A nanobody against a LysR family transcriptional regulator

The target, a LysR family transcriptional regulator from Hyphomicrobiales, is taken here as a short chain that may be just one domain of the protein. Its helices and loops mix greasy side chains with polar and charged ones. The chemical problem is to cover nonpolar surface closely without burying polar groups that find no partner. The structures and binding effects described here are all calculated, and none is measured.

Target sequence: MDAEALNTFLTVYRQRGFSNAARVLNRTQPAISHRISLLEQELGIPLFERMSTGIALSQAGRVLLPYP

Starting binder, a nanobody of 122 residues: QVQLVESGGGLVQAGGSLRLSCAASGSTFNIYLMGWYRQAPGKQRELVAVINRRGYSIYADSVEGRSTISSDNAKNTVYLQLSSLKPEDTAVYYCNALYGSDYNFRDVEVYWGQGTQVTVSS

In silico complex, binder last:
């Protein structure tokens, strides 16, 4: 896991979506989704969950947050 | 500005156990994730486990049930307890730390230890 993958993950979280993160990072949404998919493959677990109110962190996603 | 020192590696017989330690020093306040990786001869480095400041952890599938990561925040030290060791677990084990220098986290830095050898004999 490298810093660029983690920054992509954090940006998706902070922007509340893959489209928003793609816009902020000047990347396509498929590129962002692919980067997150690779990180999820490395960890063997999803980092995000779909909710009726939008996207949320999984339990694994919460582990990767840089906050105490 | 973070230094990591691994210890606890060595030679152990199959079925045995080892406890690896990773002590962090320097500007440790901004470390938010620590992890253990391993690299066997001729293979790529692979994740073993990661742990955050709250003590939540994630394990790679290959080691789930045979390893436990834990932390002692007062000592800035993270441990990896390996149990039921097999010859396939022979590798150099590396500790790393993910360091966030500011709130936007665009400046995430990764620090690595020098590694500790674990050798499991049959």
């Amino acid at each position: 896991m490298d810093a660029e993958a983690l920054n992509t993950f954090l940006t998706v979280y902070r922007q509340r979506g893959f489209s928003n993160a793609a816009r902020v990072l000047n990347r396509t949404q498929p590129a962002i989704s692919h980067r997150i998919s690779l990180l999820e493959q490395e960890l063997g677990i999803p980092l995000f969950e779909r909710m009726s109110t939008g996207i949320a962190l999984s339990q694994a996603g919460r582990v990767l947050l840089p906050y105490p | 500005q973070v230094q990591l020192v691994e210890s606890g590696g060595g030679l152990v017989q199959a079925g045995g156990s080892l406890r690896l330690s990773c002590a962090a020093s320097g500007s440790t306040f901004n470390i938010y994730l620590m992890g253990w990786y391993r690299q066997a001869p001729g293979k790529q480095r692979e994740l073993v486990a990661v742990i955050n400041r709250r003590g939540y952890s994630i394990y790679a599938d290959s080691v789930e049930g045979r390893s436990t990561i834990s932390s002692d925040n007062a000592k800035n030290t993270v441990y990896l307890q390996l149990s039921s060791l097999k010859p396939e677990d022979t590798a150099v084990y590396y500790c790393n730390a993910l360091y966030g220098s500011d709130y936007n986290f665009r400046d995430v830095e990764v620090y690595w230890g020098q590694g500790t050898q674990v050798t499991v004999s049959s």

Numbering runs sequentially along each chain and follows no antibody scheme. Every replacement is made in the binder, and each variant is compared with the incumbent, the best design so far. At the start, the only steady contact is between Leu33, in the binder's CDR1 loop, and the target's Val63.

Variant 1. Changing tyrosine 32 to phenylalanine and aspartate 107 to isoleucine leaves the predicted hold on the target about as it was. Neither original residue has a steady partner. The pose shifts, and Phe32 in CDR1 settles against the target's Leu6 and Pro66, while Ile107 in CDR3 still makes no lasting contact. The new nonpolar contact brings no evident net gain, and the starting design remains the incumbent.

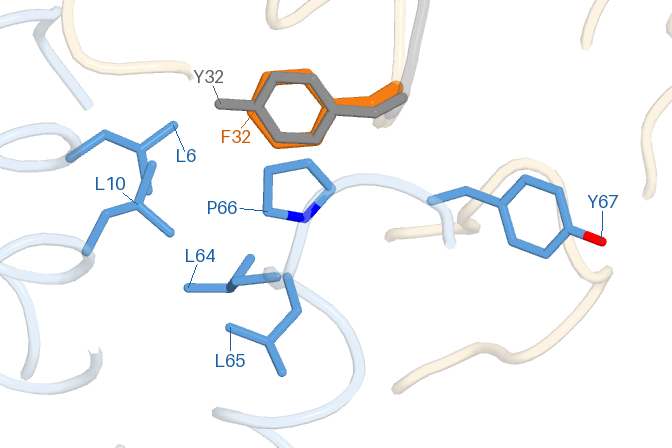
Tyrosine 32 to phenylalanine near the target's Leu6, Leu64 and Pro66, with the old side chain gray, the new one orange and target residues blue. In every panel, a dashed line is a polar contact in that particular model; the discussion ignores those that don't recur across predictions.

Variant 2. Applied to the incumbent, leucine 98 to tyrosine with valine 108 to alanine strongly favors binding in the prediction. Both CDR3 positions previously lack steady contacts. In a shifted pose, Tyr98 lies against the target's Met1 and Leu6 and hydrogen-bonds to the Met1 backbone, while Ala108 grazes the target's Ala3. The binder's Tyr37 also gains a hydrogen bond to that backbone, and its Leu33 now meets the target's Leu64. Tyrosine plausibly suits this spot by offering both a ring for greasy neighbors and a polar tip, though its share of the gain is not isolated. Both replacements are carried forward.

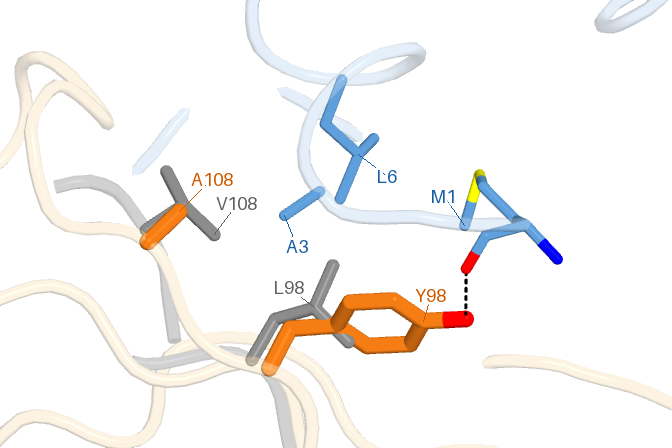
Leucine 98 to tyrosine and valine 108 to alanine, with the target's Met1, Ala3 and Leu6.

Variant 3. With asparagine 52 to tryptophan and phenylalanine 105 to threonine, the binder is predicted to grip the target far worse. In the incumbent, Asn52 in CDR2 rests on the target's Val63 and hydrogen-bonds to its backbone, and Phe105 in CDR3 covers the target's Asn7, Leu10 and Pro66. The variant cannot be placed reliably, so its contacts are unknown. Tryptophan may be too bulky for the asparagine's role, but the two effects cannot be separated. Neither replacement is kept.

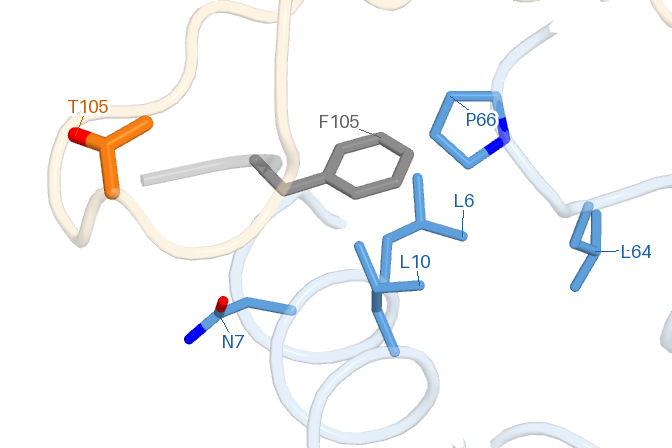
Phenylalanine 105 to threonine, laid onto the incumbent's pose, with the target's Asn7, Leu10 and Pro66.

Variant 4. With valine 50 to leucine and asparagine 52 to aspartate, the modelled association seems to deteriorate sharply. Val50 in CDR2 only brushes the target's Met1 beforehand, and no dependable pose emerges afterward. Aspartate is about the size of asparagine but cannot donate a hydrogen bond from its side chain, which would matter if the partner on the target's Val63 is the carbonyl oxygen. The larger Leu50 could also be responsible. The incumbent stands.

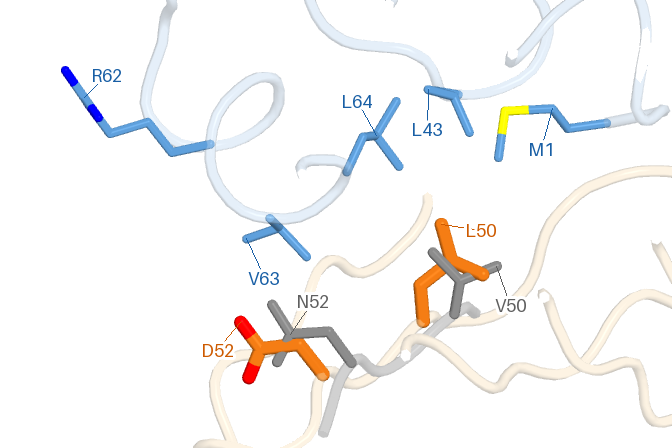
Asparagine 52 to aspartate and valine 50 to leucine, with the target's Met1, Val63 and Leu64.

Variant 5. Summed up in a word, the prediction for tyrosine 32 to phenylalanine, on its own, is better. Tyr32 touches the target's Pro66, whereas Phe32 reaches both Pro66 and Leu6. The binder's Arg54 also picks up the target's Pro68. Removing the hydroxyl probably lets the ring sit more comfortably against nonpolar side chains. Variant 1 contains this replacement without a gain, so its value seems to depend on the pose and the accompanying residues. Phe32 is carried forward.

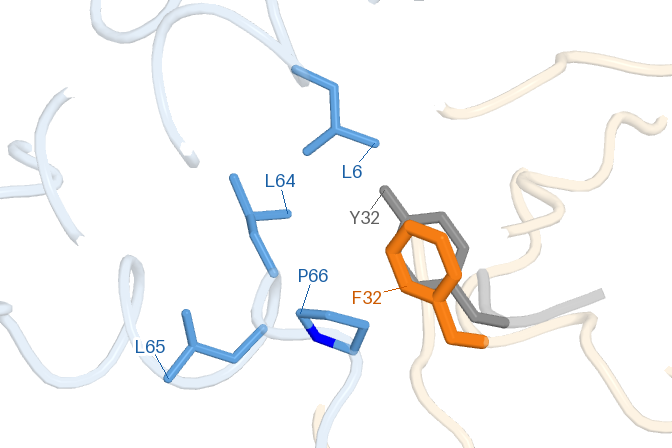
Tyrosine 32 to phenylalanine, with the target's Leu6, Leu65 and Pro66.

Variant 6. The combination of phenylalanine 32 to methionine, serine 57 to arginine and asparagine 96 to arginine is expected to leave the binder much less able to bind the target. It gives up the ring that meets the target's Leu6 and Pro66. It also puts long, charged side chains where Ser57 in CDR2 skims the target's Val63 and Asn96 in CDR3 skims its Met1. Crowding beside these nonpolar residues is conceivable, but without a trustworthy pose the cause stays open. All three are dropped.

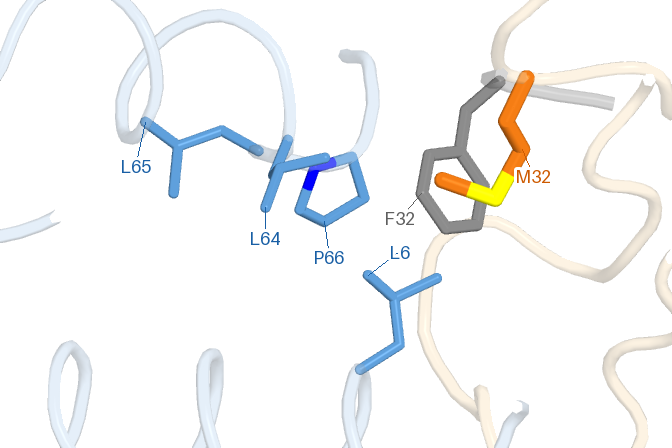
Phenylalanine 32 to methionine, with the target's Leu6, Leu65 and Pro66.

Variant 7. Changing tyrosine 56 to phenylalanine leaves the computed hold on the target essentially unchanged. Either ring at this CDR2 position makes only glancing contact with the target's Val63, so the hydroxyl appears to do little at the interface. The incumbent keeps Tyr56.

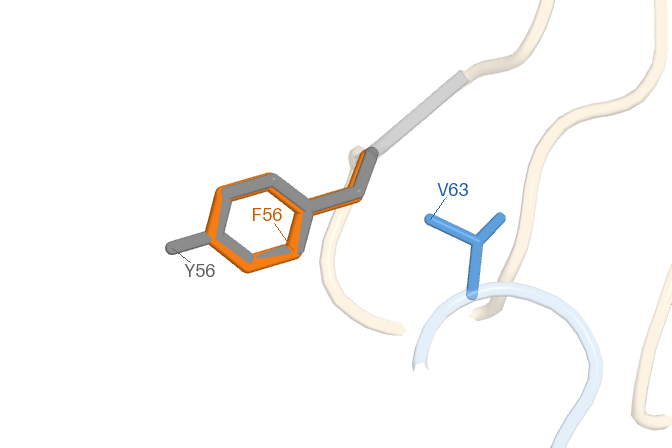
Tyrosine 56 to phenylalanine beside the target's Val63.

Variant 8. Applied to the incumbent, phenylalanine 32 to tyrosine with leucine 33 to glutamate heavily disfavors predicted binding. The incumbent's Phe32 meets the target's Leu6 and Pro66, and its Leu33 meets Leu64, but the variant has no credible placement. Tyr32 is compatible with a defined pose in variant 2, so suspicion falls mainly on Glu33, which would press a carboxylate against a leucine. Neither replacement is kept.

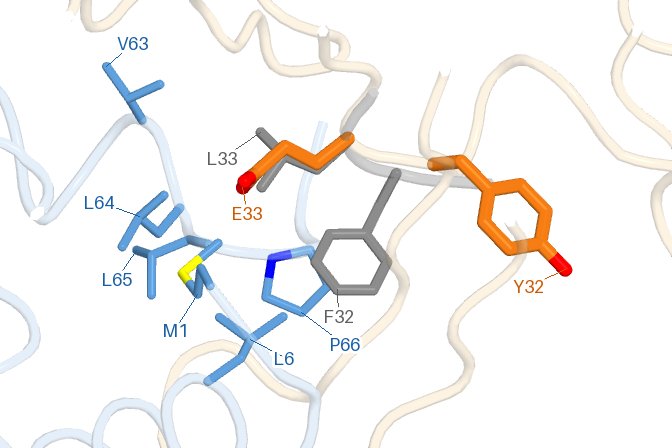
Leucine 33 to glutamate and phenylalanine 32 to tyrosine, laid onto the incumbent's pose, with the target's Leu6, Leu64 and Pro66.

Variant 9. With leucine 33 to valine and tyrosine 59 to phenylalanine, the binder is modelled as gripping the target much worse. Again the pose is unresolved. Valine is nonpolar but shorter than leucine, and may fail to reach the target's Leu64. Tyr59 in CDR2 has only a faint contact with the target's Leu43, which makes position 33 the likelier cause, though this is not tested separately. The incumbent is unchanged.

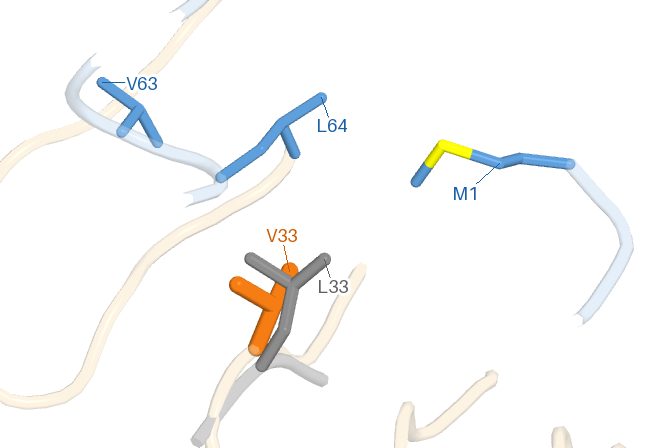
Leucine 33 to valine, with the target's Met1, Val63 and Leu64.

Variant 10. With phenylalanine 32 to methionine, asparagine 52 to tyrosine and arginine 54 to glycine, the computed association seems to deteriorate severely. Three binder residues with established contacts change at once: Phe32 with the target's Leu6 and Pro66, Asn52 with Val63, and Arg54 in CDR2 with Pro68. No reliable arrangement of the two chains results. Every variant lacking Asn52 fares badly, which suggests that its small amide matters, although each carries other replacements too. None of the three is adopted.

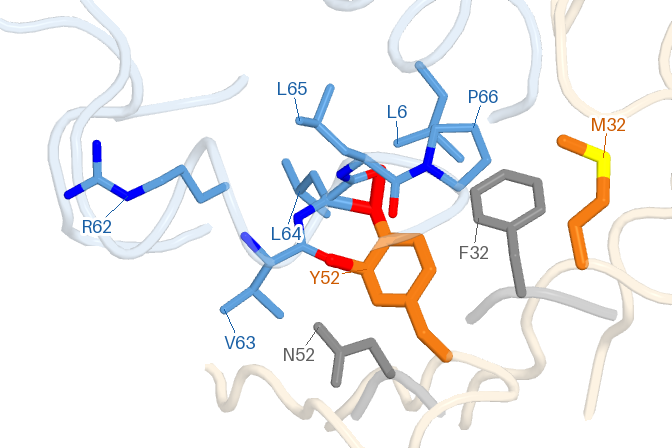
Asparagine 52 to tyrosine and phenylalanine 32 to methionine, with the target's Leu6, Val63 and Pro66.

Variant 11. For phenylalanine 105 to glycine with aspartate 107 to isoleucine, the predicted verdict in a word is better. Phe105 leans on the target's Pro66, whereas Gly105 just grazes Leu10, Arg14 and Pro66. Asp107 hardly reaches the target's Asn7, but Ile107 lies against Ala3, Leu6, Asn7 and Leu10, and its backbone hydrogen-bonds to Asn7. The binder's Phe32 adds the target's Leu65. A branched hydrocarbon suits this largely nonpolar helix face, and glycine may give CDR3 the freedom to approach it. Ile107 finds no partner in variant 1, so context evidently matters. Both replacements are carried forward.

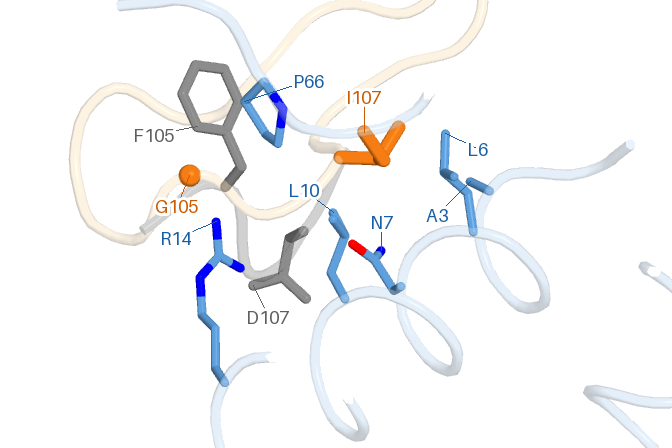
Phenylalanine 105 to glycine and aspartate 107 to isoleucine, with the target's Ala3, Leu6, Asn7, Leu10 and Pro66.

Variant 12. The serine 57 to leucine variant is predicted to be less able to bind the target. Leucine, like serine, merely skims the target's Val63, so the added bulk buys no new contact. The contacts do not explain the loss. Ser57 stays.

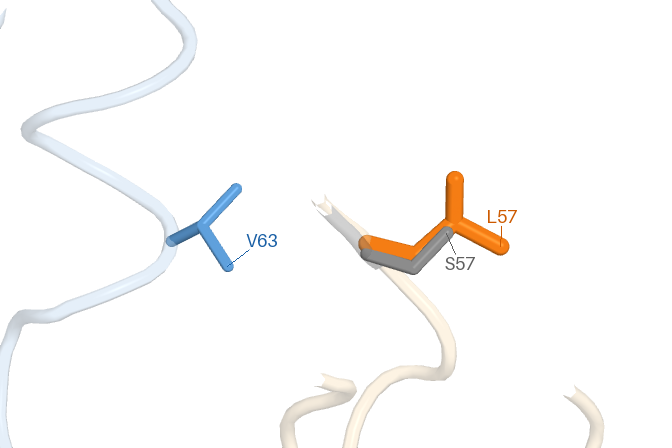
Serine 57 to leucine beside the target's Val63.

Variant 13. Changing phenylalanine 32 to histidine, arginine 106 to aspartate and isoleucine 107 to valine leaves the predicted hold on the target tighter. Asp106 in CDR3 keeps the arginine's contact with the target's Asn7 and adds a salt bridge to its Arg14. Nonpolar contact shrinks, however. His32 retains the target's Pro66 but loses Leu6 and Leu65, and the binder's Val110 leaves Ala3. Val107 loses the close contacts with the target's Asn7 and Leu10, while keeping Ala3, Leu6 and the backbone hydrogen bond to Asn7. Exchanging a positive charge near Arg14 for a negative one plausibly outweighs these losses, though the replacements are not separated. All three enter the incumbent.

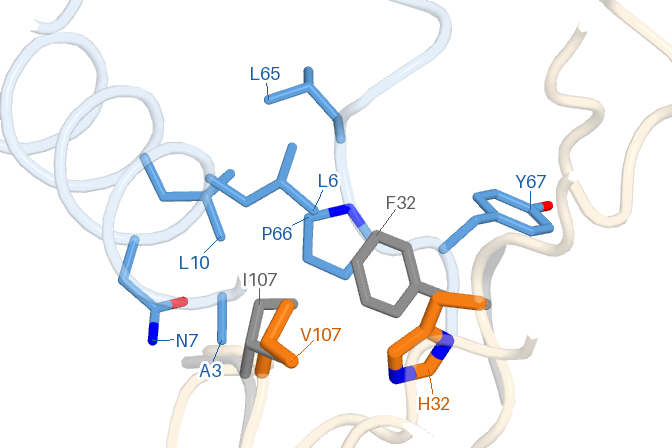
Isoleucine 107 to valine and phenylalanine 32 to histidine, with the target's Ala3, Leu6, Asn7 and Pro66.

Variant 14. Applied to the incumbent, tyrosine 56 to phenylalanine with tyrosine 59 to threonine is roughly binding-neutral in the model. Before and after, position 56 brushes the target's Val63 and position 59 brushes its Leu43. The ring at 59 seems dispensable, which supports the suspicion of Val33 in variant 9. Both tyrosines are retained.

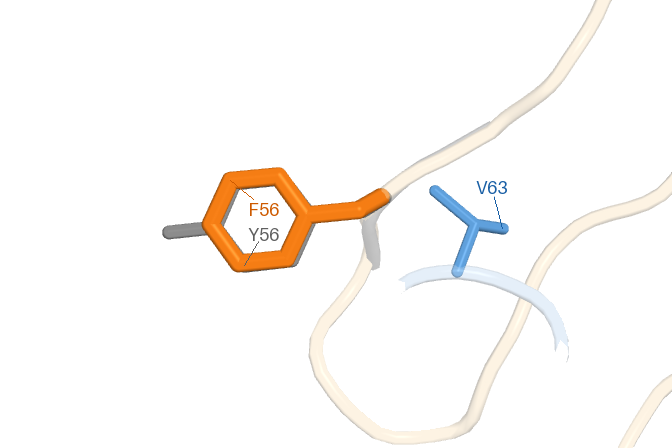
Tyrosine 56 to phenylalanine next to the target's Val63.

Variant 15. With tyrosine 56 to valine and aspartate 106 to glutamine, the binder is expected to grip the target far worse. Val56 sits more firmly on the target's Val63, Gln106 touches its Asn7 and Leu10, and the binder's Val110 regains Ala3. However, neutral glutamine cannot form the salt bridge to the target's Arg14. That loss is the most likely explanation, and the added contacts do not compensate, although Val56 may share the blame. The incumbent stands.

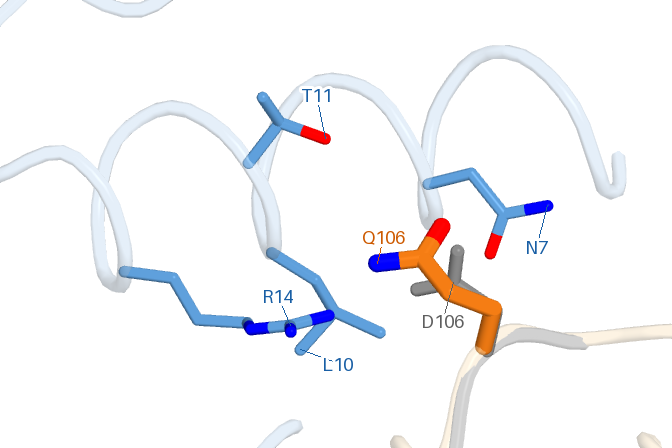
Aspartate 106 to glutamine, with the target's Asn7, Leu10, Thr11 and Arg14.

Variant 16. With tyrosine 56 to aspartate, the predicted association seems to hold. Asp56 makes fuller contact with the target's Val63 than tyrosine does, yet brings no clear benefit. Tolerance of both a ring and a carboxylate suggests a peripheral position with access to water. Tyr56 stays.

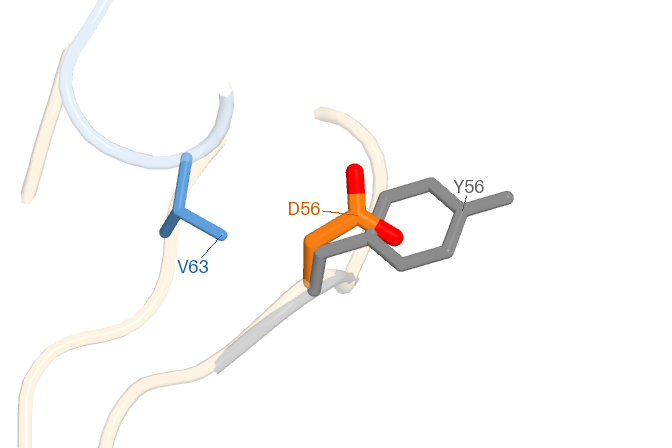
Tyrosine 56 to aspartate beside the target's Val63.

Variant 17. For tyrosine 56 to arginine, tyrosine 59 to tryptophan and glycine 105 to phenylalanine, the prediction comes down to much worse. The original residues lightly touch the target's Val63, Leu43, and Leu10 and Pro66, respectively, and the variant yields no convincing pose. Phe105 is accommodated in earlier incumbents but may no longer fit beside the altered residues 106 and 107. Arg56 or Trp59 could equally interfere. None is kept.

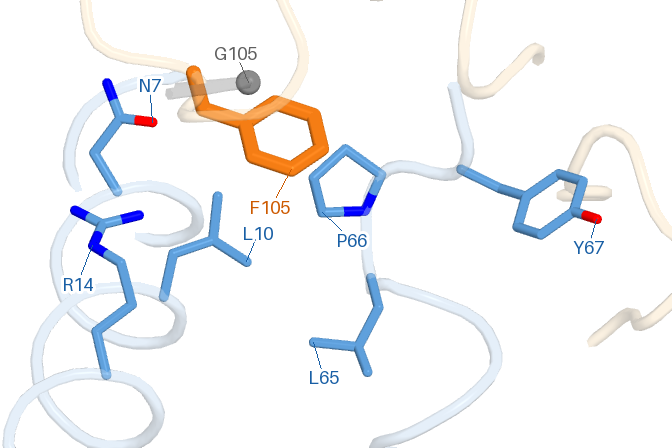
Glycine 105 to phenylalanine, laid onto the incumbent's pose, with the target's Leu10, Arg14 and Pro66.

The best design overall is variant 13, with a confidently modelled interface and far better predicted binding than the start. It carries His32, Tyr98, Gly105, Asp106, Val107 and Ala108.

Final sequence: QVQLVESGGGLVQAGGSLRLSCAASGSTFNIHLMGWYRQAPGKQRELVAVINRRGYSIYADSVEGRSTISSDNAKNTVYLQLSSLKPEDTAVYYCNAYYGSDYNGDVAEVYWGQGTQVTVSS

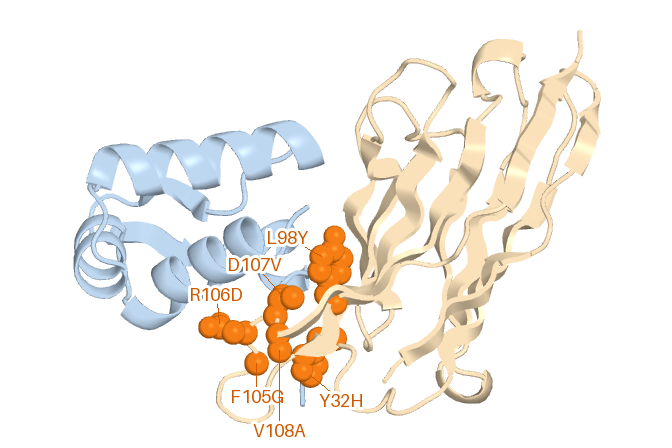
The whole final complex, with the target pale blue, the binder pale orange and side chains that differ from the start as orange spheres.

The predictions favor a binder that covers two nonpolar patches and anchors itself with a few polar bonds. At the target's N-terminal end, they favor Tyr98 against Met1 and Leu6, with Tyr98 and the framework's Tyr37 hydrogen-bonding to the Met1 backbone and Val50 touching Met1. Along the adjoining helix, they favor a branched nonpolar residue at binder position 107 over the target's Ala3 and Leu6, a carboxylate at 106 for its Arg14, and glycine at 105 alongside them.

On the other patch, the favored binder has a ring at 32 against the target's Pro66, leucine at 33 against Leu64, and asparagine at 52 bonding to the Val63 backbone. Its Arg54 bonds to the target's Arg62 backbone and rests on Tyr67. Its unchanged Ile58 covers the target's Leu43, Ala60, Val63 and Leu64, and its Leu47 meets Glu42 and Leu43.

The predictions argue against enlarging Ser57 and, on the evidence of combined replacements only, against shortening or charging Leu33, replacing Asn52 or neutralizing Asp106. Binder positions 56 and 59 tolerate some changes but yield no computed gain, and extra contact alone is no guarantee of better predicted binding.